A phenylalanine closes the target's chain, and side chains from several parts of the binder gather around its ring. The target is a bacterial VapC family toxin from a type II toxin-antitoxin system, and the binder is a 92-residue minibinder. The structures and outcomes here are all computed, with each verdict coming from a prediction and none from an experiment.

Target sequence: MTLYVLDSDHLSLHQRGHEPLRKRLLTISPGQIAITIVSAEELLRGRLAQIRRADKPESRVEAYLWLSKTVDFLCGFTVLKFDEQAEIQF

Starting binder: QTYRVQVAEAEDEDGRPVYMIVAIDDDGEIIPFLVPAPDLRDAARNGTVRRDGDNFILRYQAGDTPVIVLKSRRTMRRYRRRYRGFRPVRVR

Folding the sequences together gives this model.
Amino acid sequence: MTLYVLDSDHLSLHQRGHEPLRKRLLTISPGQIAITIVSAEELLRGRLAQIRRADKPESRVEAYLWLSKTVDFLCGFTVLKFDEQAEIQF
Amino acid sequence: QTYRVQVAEAEDEDGRPVYMIVAIDDDGEIIPFLVPAPDLRDAARNGTVRRDGDNFILRYQAGDTPVIVLKSRRTMRRYRRRYRGFRPVRVR
Repeated sequence: MTLYVLDSDHLSLHQRGHEPLRKRLLTISPGQIAITIVSAEELLRGRLAQIRRADKPESRVEAYLWLSKTVDFLCGFTVLKFDEQAEIQF
Repeated sequence: QTYRVQVAEAEDEDGRPVYMIVAIDDDGEIIPFLVPAPDLRDAARNGTVRRDGDNFILRYQAGDTPVIVLKSRRTMRRYRRRYRGFRPVRVR
């Protein structure tokens, strides 16, 4: 069974409802889709940056809402670990 | 166009080593992928990278599991800025 690993750009498109990507992903079993923890970090970095740029109460509330939505979104994926690279024999 | 891959040692923002799977495109540019550390040997031995529109696709076999890793051009450029060096290394 093939494992498909998406990057942070694909995750952003999917979260925003990009229809062509959504249709492609529907042809793949959910258990075959994964992301790396680094991709999750990248998405979260973007949300934290949005919060830091928010200079009005309304935009700050919205930025935290997006962080919450992003956490919920990421929890729906299998997340591949960074792993201990110190055990690699090079 | 299909590219062969190899393991490279890069440095993250803090100067710490990160081992990645890399291909070099026709213009000499690095196409870096992060894979789980246990997959590095297999991916280096059997992996290939191809371009598909604005995406790069790494395909490799981890044991009996086929793995397909997608990376957009935007994410590739981000990785090139985030990681440095990309020194080829041989996997034992």

That ring is the target's Phe90. Elsewhere, the binder's sixth strand pairs with the target's strand at Leu3 and Val5, then leads into a helix facing the target's acidic Asp7, Asp9, Glu41 and Glu42. Each round edits the current lead, initially the starting binder.

## Round 1: Ile68Phe and Ser72Arg

Binder Ile68 pairs its backbone with target Leu3 and Val5 and rests against Thr2 and Tyr4. Binder Ser72 hydrogen-bonds to target Asp7 and Asp9. In the double variant, predicted recognition of the target is far poorer, and no reliable pose emerges. Both replacements are larger and may crowd the paired strands, but their effects can't be separated.

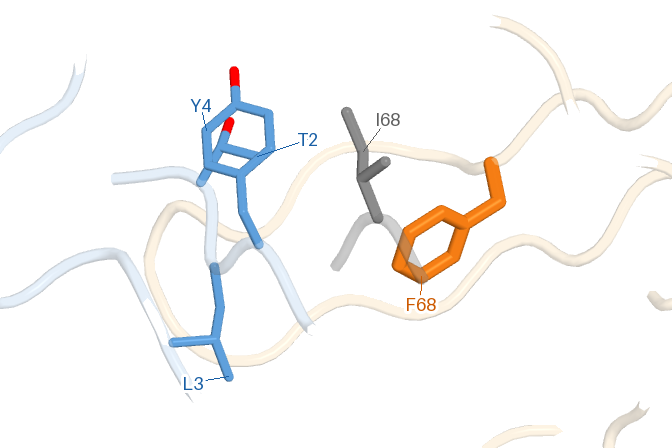
Ile68Phe overlaid on the earlier design's pose near target Thr2, Leu3 and Tyr4, with the old side chain gray, the new one orange and target residues blue. Only one of the repeated predictions is pictured each time, with dashes for its possible hydrogen bonds; some don't hold up in repeat predictions, and the text doesn't count them.

## Round 2: Tyr19Arg

Tyr19, on the binder's second strand, lies against target Gln85 and Phe90 and hydrogen-bonds to Gln85 through its backbone. With Tyr19Arg, this is likely a poorer binder than the current lead. The arginine only grazes Gln85, and binder Val7 also loses Phe90. An aromatic ring probably suits this nonpolar cluster better than a flexible, charged chain.

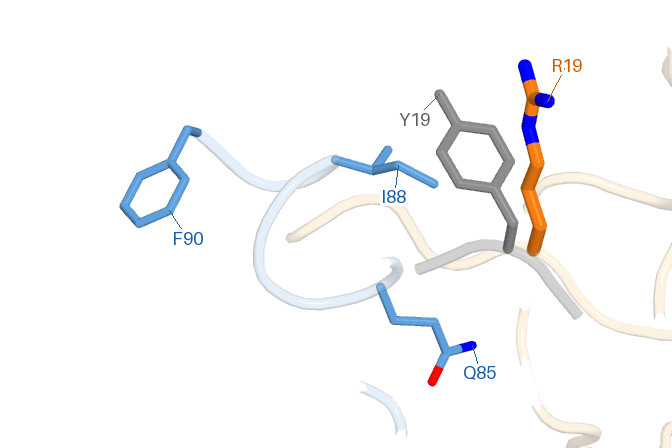
Tyr19Arg with target Gln85, Ile88 and Phe90.

## Round 3: Arg82His

Arg82, in the binder's second helix, forms salt bridges with target Glu41 and Glu42, despite the target's Arg45 nearby. This edit greatly weakens predicted affinity, and the binder can no longer be placed with confidence. Histidine is shorter and mostly uncharged, so it probably cannot bridge the glutamates.

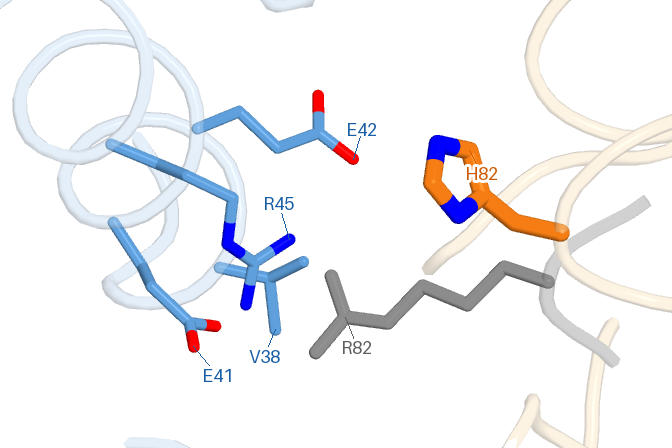
Arg82His with target Val38, Glu41, Glu42 and Arg45.

## Round 4: Leu34Ile and Thr65Leu

Leu34, on the binder's third strand, leans on target Val38, while Thr65, on the sixth, brushes target Met1 and Leu3. Together, these edits lower the expected affinity. Ile34 keeps Val38 and Leu65 settles against Leu3, but binder Arg78 loses its salt bridge to target Glu42. The local contacts don't explain the decline.

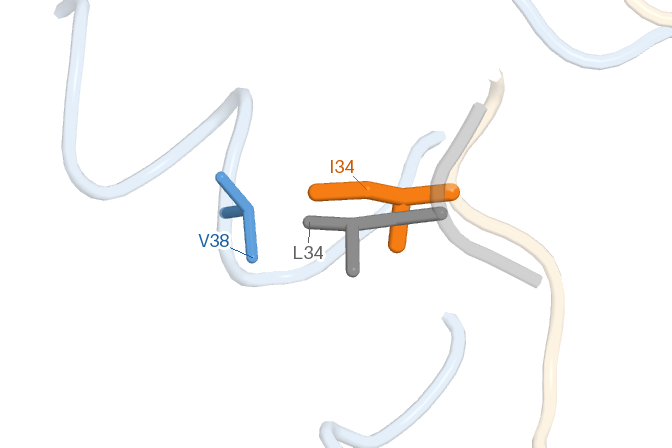
Leu34Ile beside target Val38.

## Round 5: Ser72Phe

Ser72 ends the binder's sixth strand, hydrogen-bonded to target Asp7 and Asp9. In the Ser72Phe variant, modelled recognition is far poorer, with no dependable pose. Phenylalanine removes the hydroxyl and puts a bulky ring beside the carboxylates, which suggests this spot needs something small and polar.

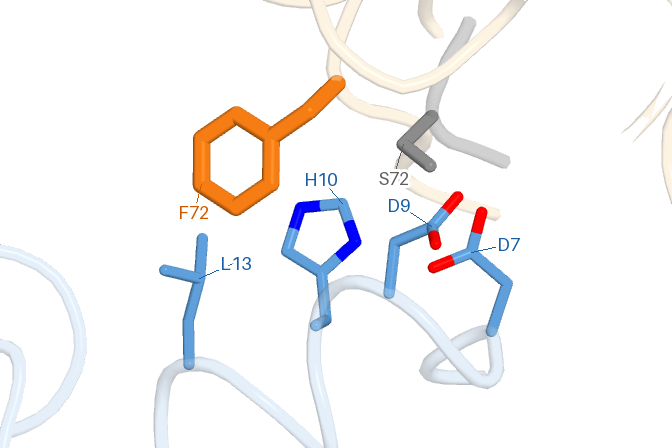
Ser72Phe with target Asp7, Asp9, His10 and Leu13.

## Round 6: Asn55Glu, Lys71Ala and Arg78His

Asn55, on the binder's fifth strand, hydrogen-bonds to target His10. Binder Lys71 skims target Asp7 and His10, and binder Arg78 hydrogen-bonds to target Ser8 and makes a salt bridge with Glu42. The result is likely a better binder, and it becomes the current lead.

Glu55 keeps His10 and adds a salt bridge to target Arg24. Ala71 nestles against Asp7, His78 hydrogen-bonds to Glu42, and binder Leu70 extends the backbone pairing to Asp7. The new charge pair and longer pairing are plausible gains, though this round cannot divide the credit.

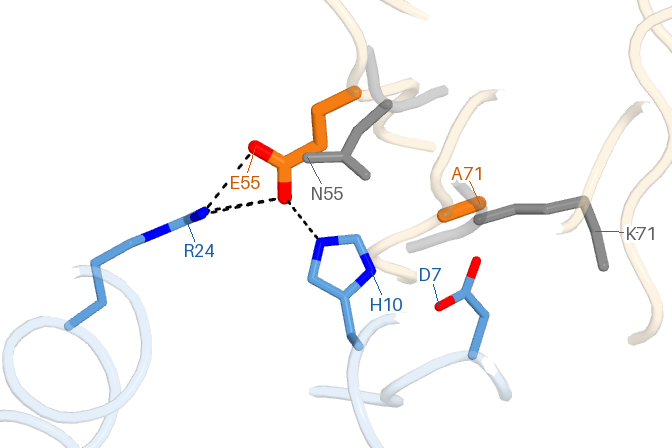
Asn55Glu and Lys71Ala with target Asp7, His10 and Arg24.

## Round 7: Ala71Lys

This edit restores the binder's original lysine where Ala71 sits against target Asp7. It weakens predicted affinity. Lys71 makes only glancing contact with Asp7 and His10, so alanine earns its place, probably because a small side chain allows a closer fit. An opposite charge nearby doesn't guarantee a salt bridge.

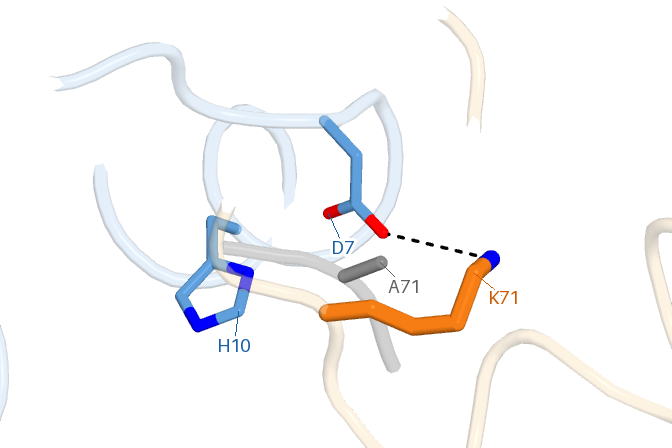
Ala71Lys with target Asp7 and His10.

## Round 8: Ile68Asp, Leu70Phe and Val89Thr

Binder Ile68 lies against target Thr2 and Tyr4. Binder Leu70 pairs with the backbone of target Val5 and Asp7 and touches His10, while binder Val89 meets target Phe90. These edits reduce computed affinity.

Asp68 and Thr89 keep the old contacts but bring polar groups to them. Phe70 reaches Tyr4 and loses the backbone bond to Asp7, which binder Ala71 also leaves. The shortened pairing may contribute.

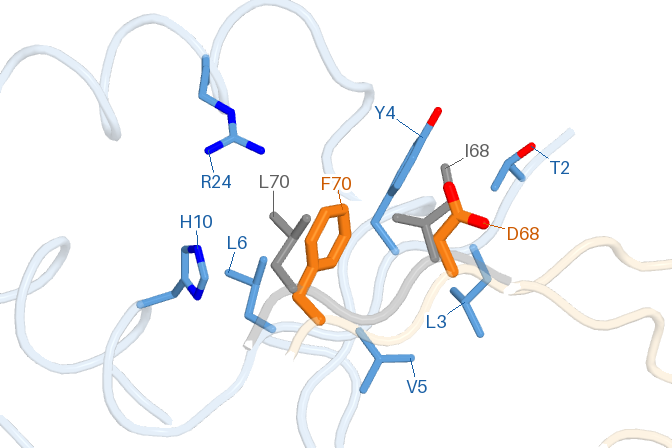
Leu70Phe and Ile68Asp with target Thr2 through Leu6, His10 and Arg24.

## Round 9: Leu34Gln

Binder Leu34 makes a nonpolar contact with target Val38. In the Leu34Gln variant, predicted recognition is poorer. Glutamine still reaches Val38, but valine offers its amide no hydrogen-bond partner, which may be the cost.

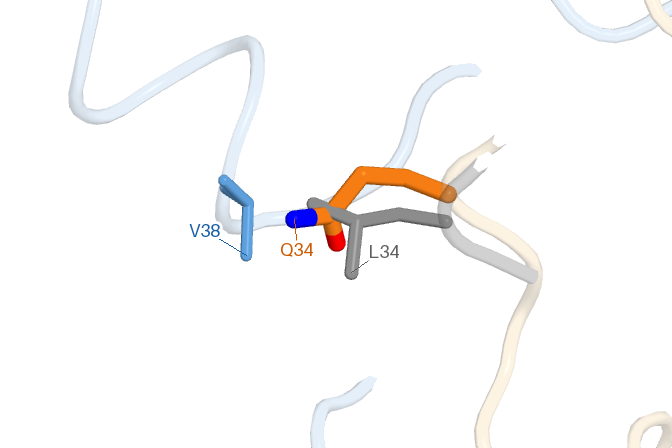
Leu34Gln beside target Val38.

## Round 10: Glu55Arg, Ser72Asn and Tyr79Val

Binder Glu55 engages target His10 and Arg24, and binder Ser72 bonds to target Asp7 and Asp9. Tyr79, in the binder's second helix, lightly touches target Ser8 and Glu42. The variant is likely a far poorer binder than the current lead, and its pose is uncertain. Putting arginine opposite Arg24 is one suspect, but any of the edits could be responsible.

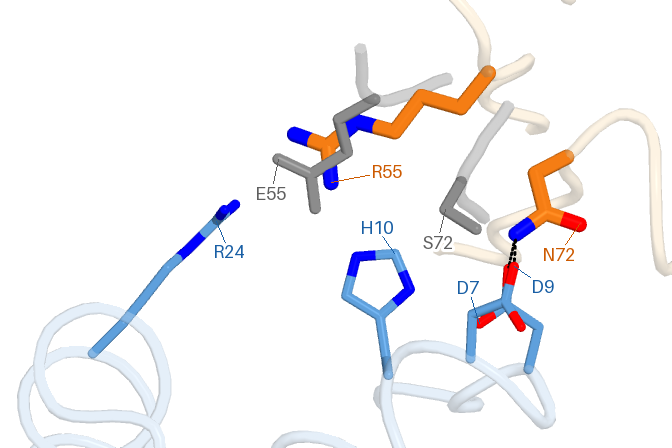
Ser72Asn and Glu55Arg with target Asp7, Asp9, His10 and Arg24.

## Round 11: Ser72Thr

Binder Ser72 hydrogen-bonds to target Asp9 and, through its backbone, to Asp7. This edit leaves predicted affinity about as it is, and the current lead keeps serine. Thr72 preserves these bonds and also touches target His10. A small side chain with a hydroxyl seems sufficient, with little gained from the extra methyl.

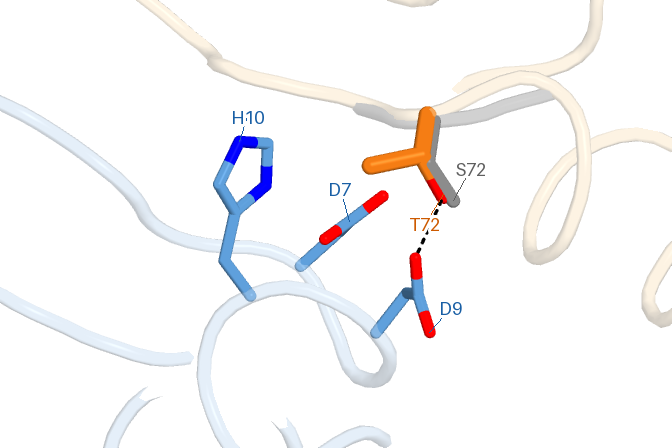
Ser72Thr with target Asp7, Asp9 and His10.

## Round 12: Ala37Ser, Leu40Arg and Glu55Asp

Ala37, in a binder loop, touches target Asp83 and Gln85. Leu40, in the binder's first helix, rests on target Phe90, and binder Glu55 engages target His10 and Arg24. Together, the edits lower modelled affinity.

Ser37 hydrogen-bonds to the backbone of Asp83, and Asp55 keeps the hydrogen bond and salt bridge. Arg40, however, leaves Phe90 and only brushes target Ile88. That lost nonpolar contact is a plausible cause, though it isn't tested alone.

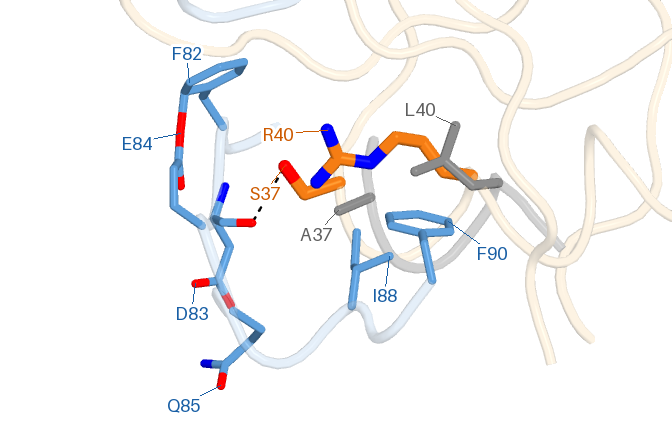
Ala37Ser and Leu40Arg with target Phe82 through Gln85, Ile88 and Phe90.

## Round 13: Leu34Val and Pro38Ile

Binder Leu34 touches target Val38, and the binder's loop residue Pro38 sits against target Asp83. In this variant, predicted recognition is better, and it becomes the current lead. Val34 keeps Val38, while Ile38 scarcely reaches Asp83. No new contact explains the gain, and either edit could be its source.

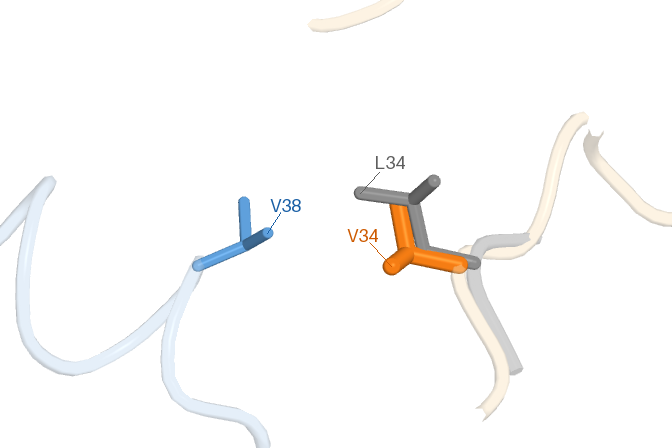
Leu34Val beside target Val38.

## Round 14: Tyr79Leu

Binder Tyr79 makes only light contact with target Ser8, Val38, Ser39 and Glu42. With Tyr79Leu, this is likely a far poorer binder than the current lead. Leucine has no lasting contact with the target. Such faint contacts hardly explain so large a drop, but the ring may fill space or help position the binder's helix.

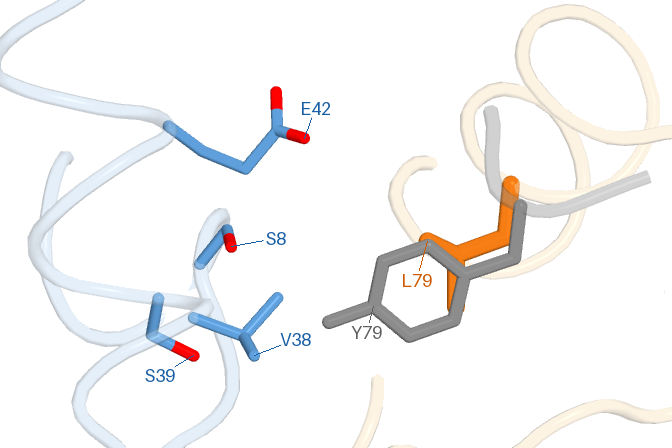
Tyr79Leu with target Ser8, Val38, Ser39 and Glu42.

## Round 15: Pro36Ala

Pro36, in the loop after the binder's third strand, rests against target Leu80. This edit improves predicted affinity and is carried into the current lead. Ala36 just grazes target Phe82 and Asp83, and binder Tyr19 lets go of target Gln85. Contacts don't account for the improvement, though removing proline may let the loop relax.

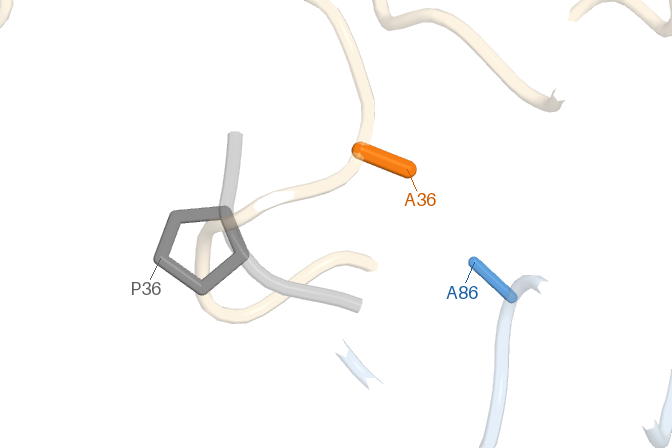
Pro36Ala near target Ala86, with the old binder overlaid on the new pose.

## Round 16: Glu55Ile and Leu70Arg

Binder Glu55 engages target His10 and Arg24, while binder Leu70 touches His10 and pairs with the backbone of target Val5 and Asp7. The edits sharply lower expected affinity. Ile55 loses the salt bridge and hydrogen bond, and Arg70 loses the pairing and approaches Arg24. Attraction to that arginine appears to give way to repulsion.

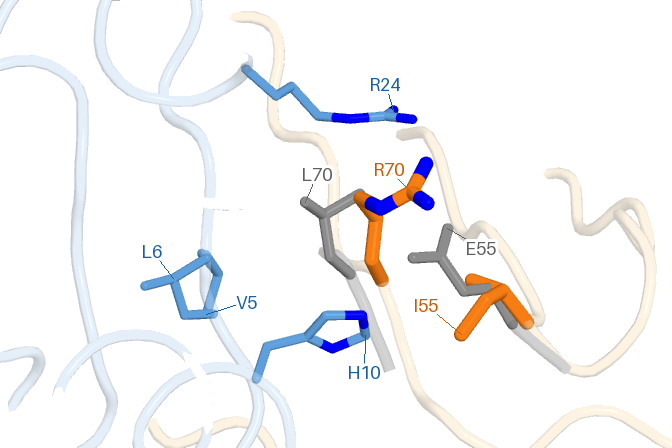
Leu70Arg and Glu55Ile with target Val5, Leu6, His10 and Arg24.

## Round 17: Val7Met, Glu55Lys and Arg82Leu

Val7, on the binder's first strand, touches target Phe90. Binder Glu55 has its salt bridge to target Arg24, and binder Arg82 bridges target Glu41 and Glu42. In this variant, computed recognition is far poorer.

Met7 shifts to target Ile88, Lys55 puts positive charge beside Arg24, and Leu82 only skims Glu42. Binder Glu13 also loses its salt bridge to target Arg45. The broken charge pairs probably matter, although no edit is isolated.

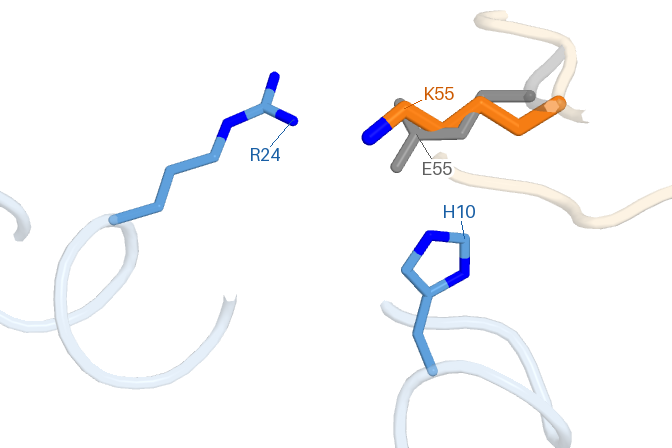
Glu55Lys with target His10 and Arg24.

## Round 18: Glu55Arg, Leu70Tyr and Arg92Val

Binder Glu55 and Leu70 both contact target His10, with Glu55 also paired to Arg24. The binder's terminal Arg92 hydrogen-bonds to target Gln89. The variant is likely a far poorer binder than the current lead.

Arg55 keeps His10 but faces Arg24 with like charge. Tyr70 retains the backbone pairing while trading His10 for target Tyr4, and Val92 makes no stable contact. Repulsion is again a reasonable suspect, though the other edits may share the cost.

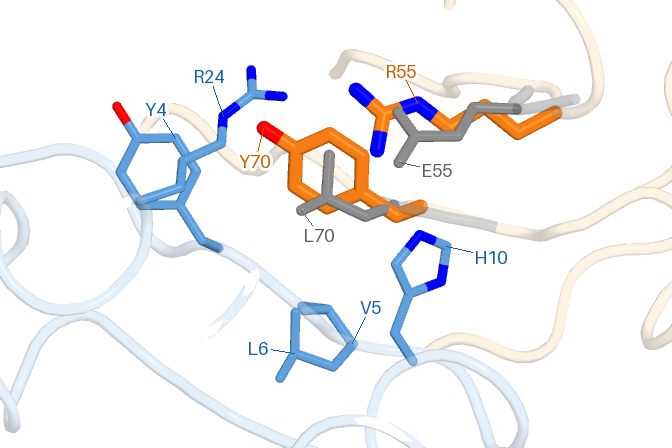
Leu70Tyr and Glu55Arg with target Tyr4, Val5, Leu6, His10 and Arg24.

## What the target wants

The best design comes from round 15 and carries Leu34Val, Pro36Ala, Pro38Ile, Asn55Glu, Lys71Ala and Arg78His. It is predicted to bind far better than the starting binder, with a confidently modelled interface.

Final binder: QTYRVQVAEAEDEDGRPVYMIVAIDDDGEIIPFVVAAIDLRDAARNGTVRRDGDEFILRYQAGDTPVIVLASRRTMRHYRRRYRGFRPVRVR

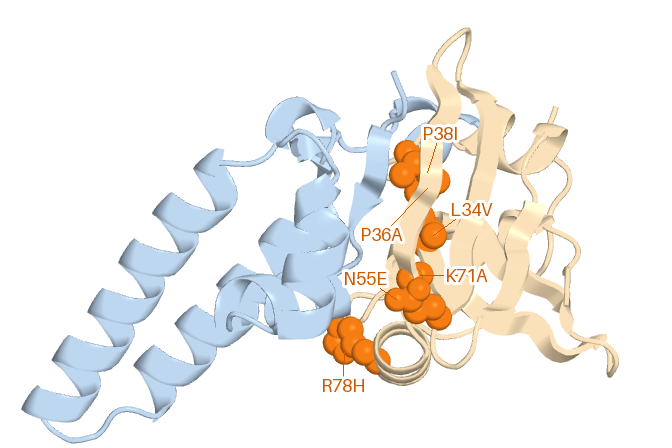
The final complex, with the target pale blue, the binder pale orange and side chains that differ from the start shown as orange spheres.

The predictions favor a binder strand whose residues 66, 68 and 70 pair with the backbone of target Leu3, Val5 and Asp7. Ile68 and Leu70 suit it, followed by a small alanine at 71 and serine or threonine at 72 for target Asp9.

They also favor complementary charges: binder Glu55 facing target His10 and Arg24, and binder Arg82 reaching target Glu41 and Glu42, with His78 and Tyr79 alongside. The evidence for position 55 comes only from combined edits. Around target Phe90, they favor keeping the binder's Val7, Tyr19, Leu40 and Val89 as a largely nonpolar cradle. Binder position 34 fares best with valine, tested together with Ile38, and position 36 prefers alanine to proline.

In the binder, the predictions argue against a bulky residue at 72, lysine at 71, glutamine at 34, and giving up Tyr79 or Arg82. Positive charge facing the target's Arg24, or in the cradle around its Phe90, also appears only in designs predicted to bind less well.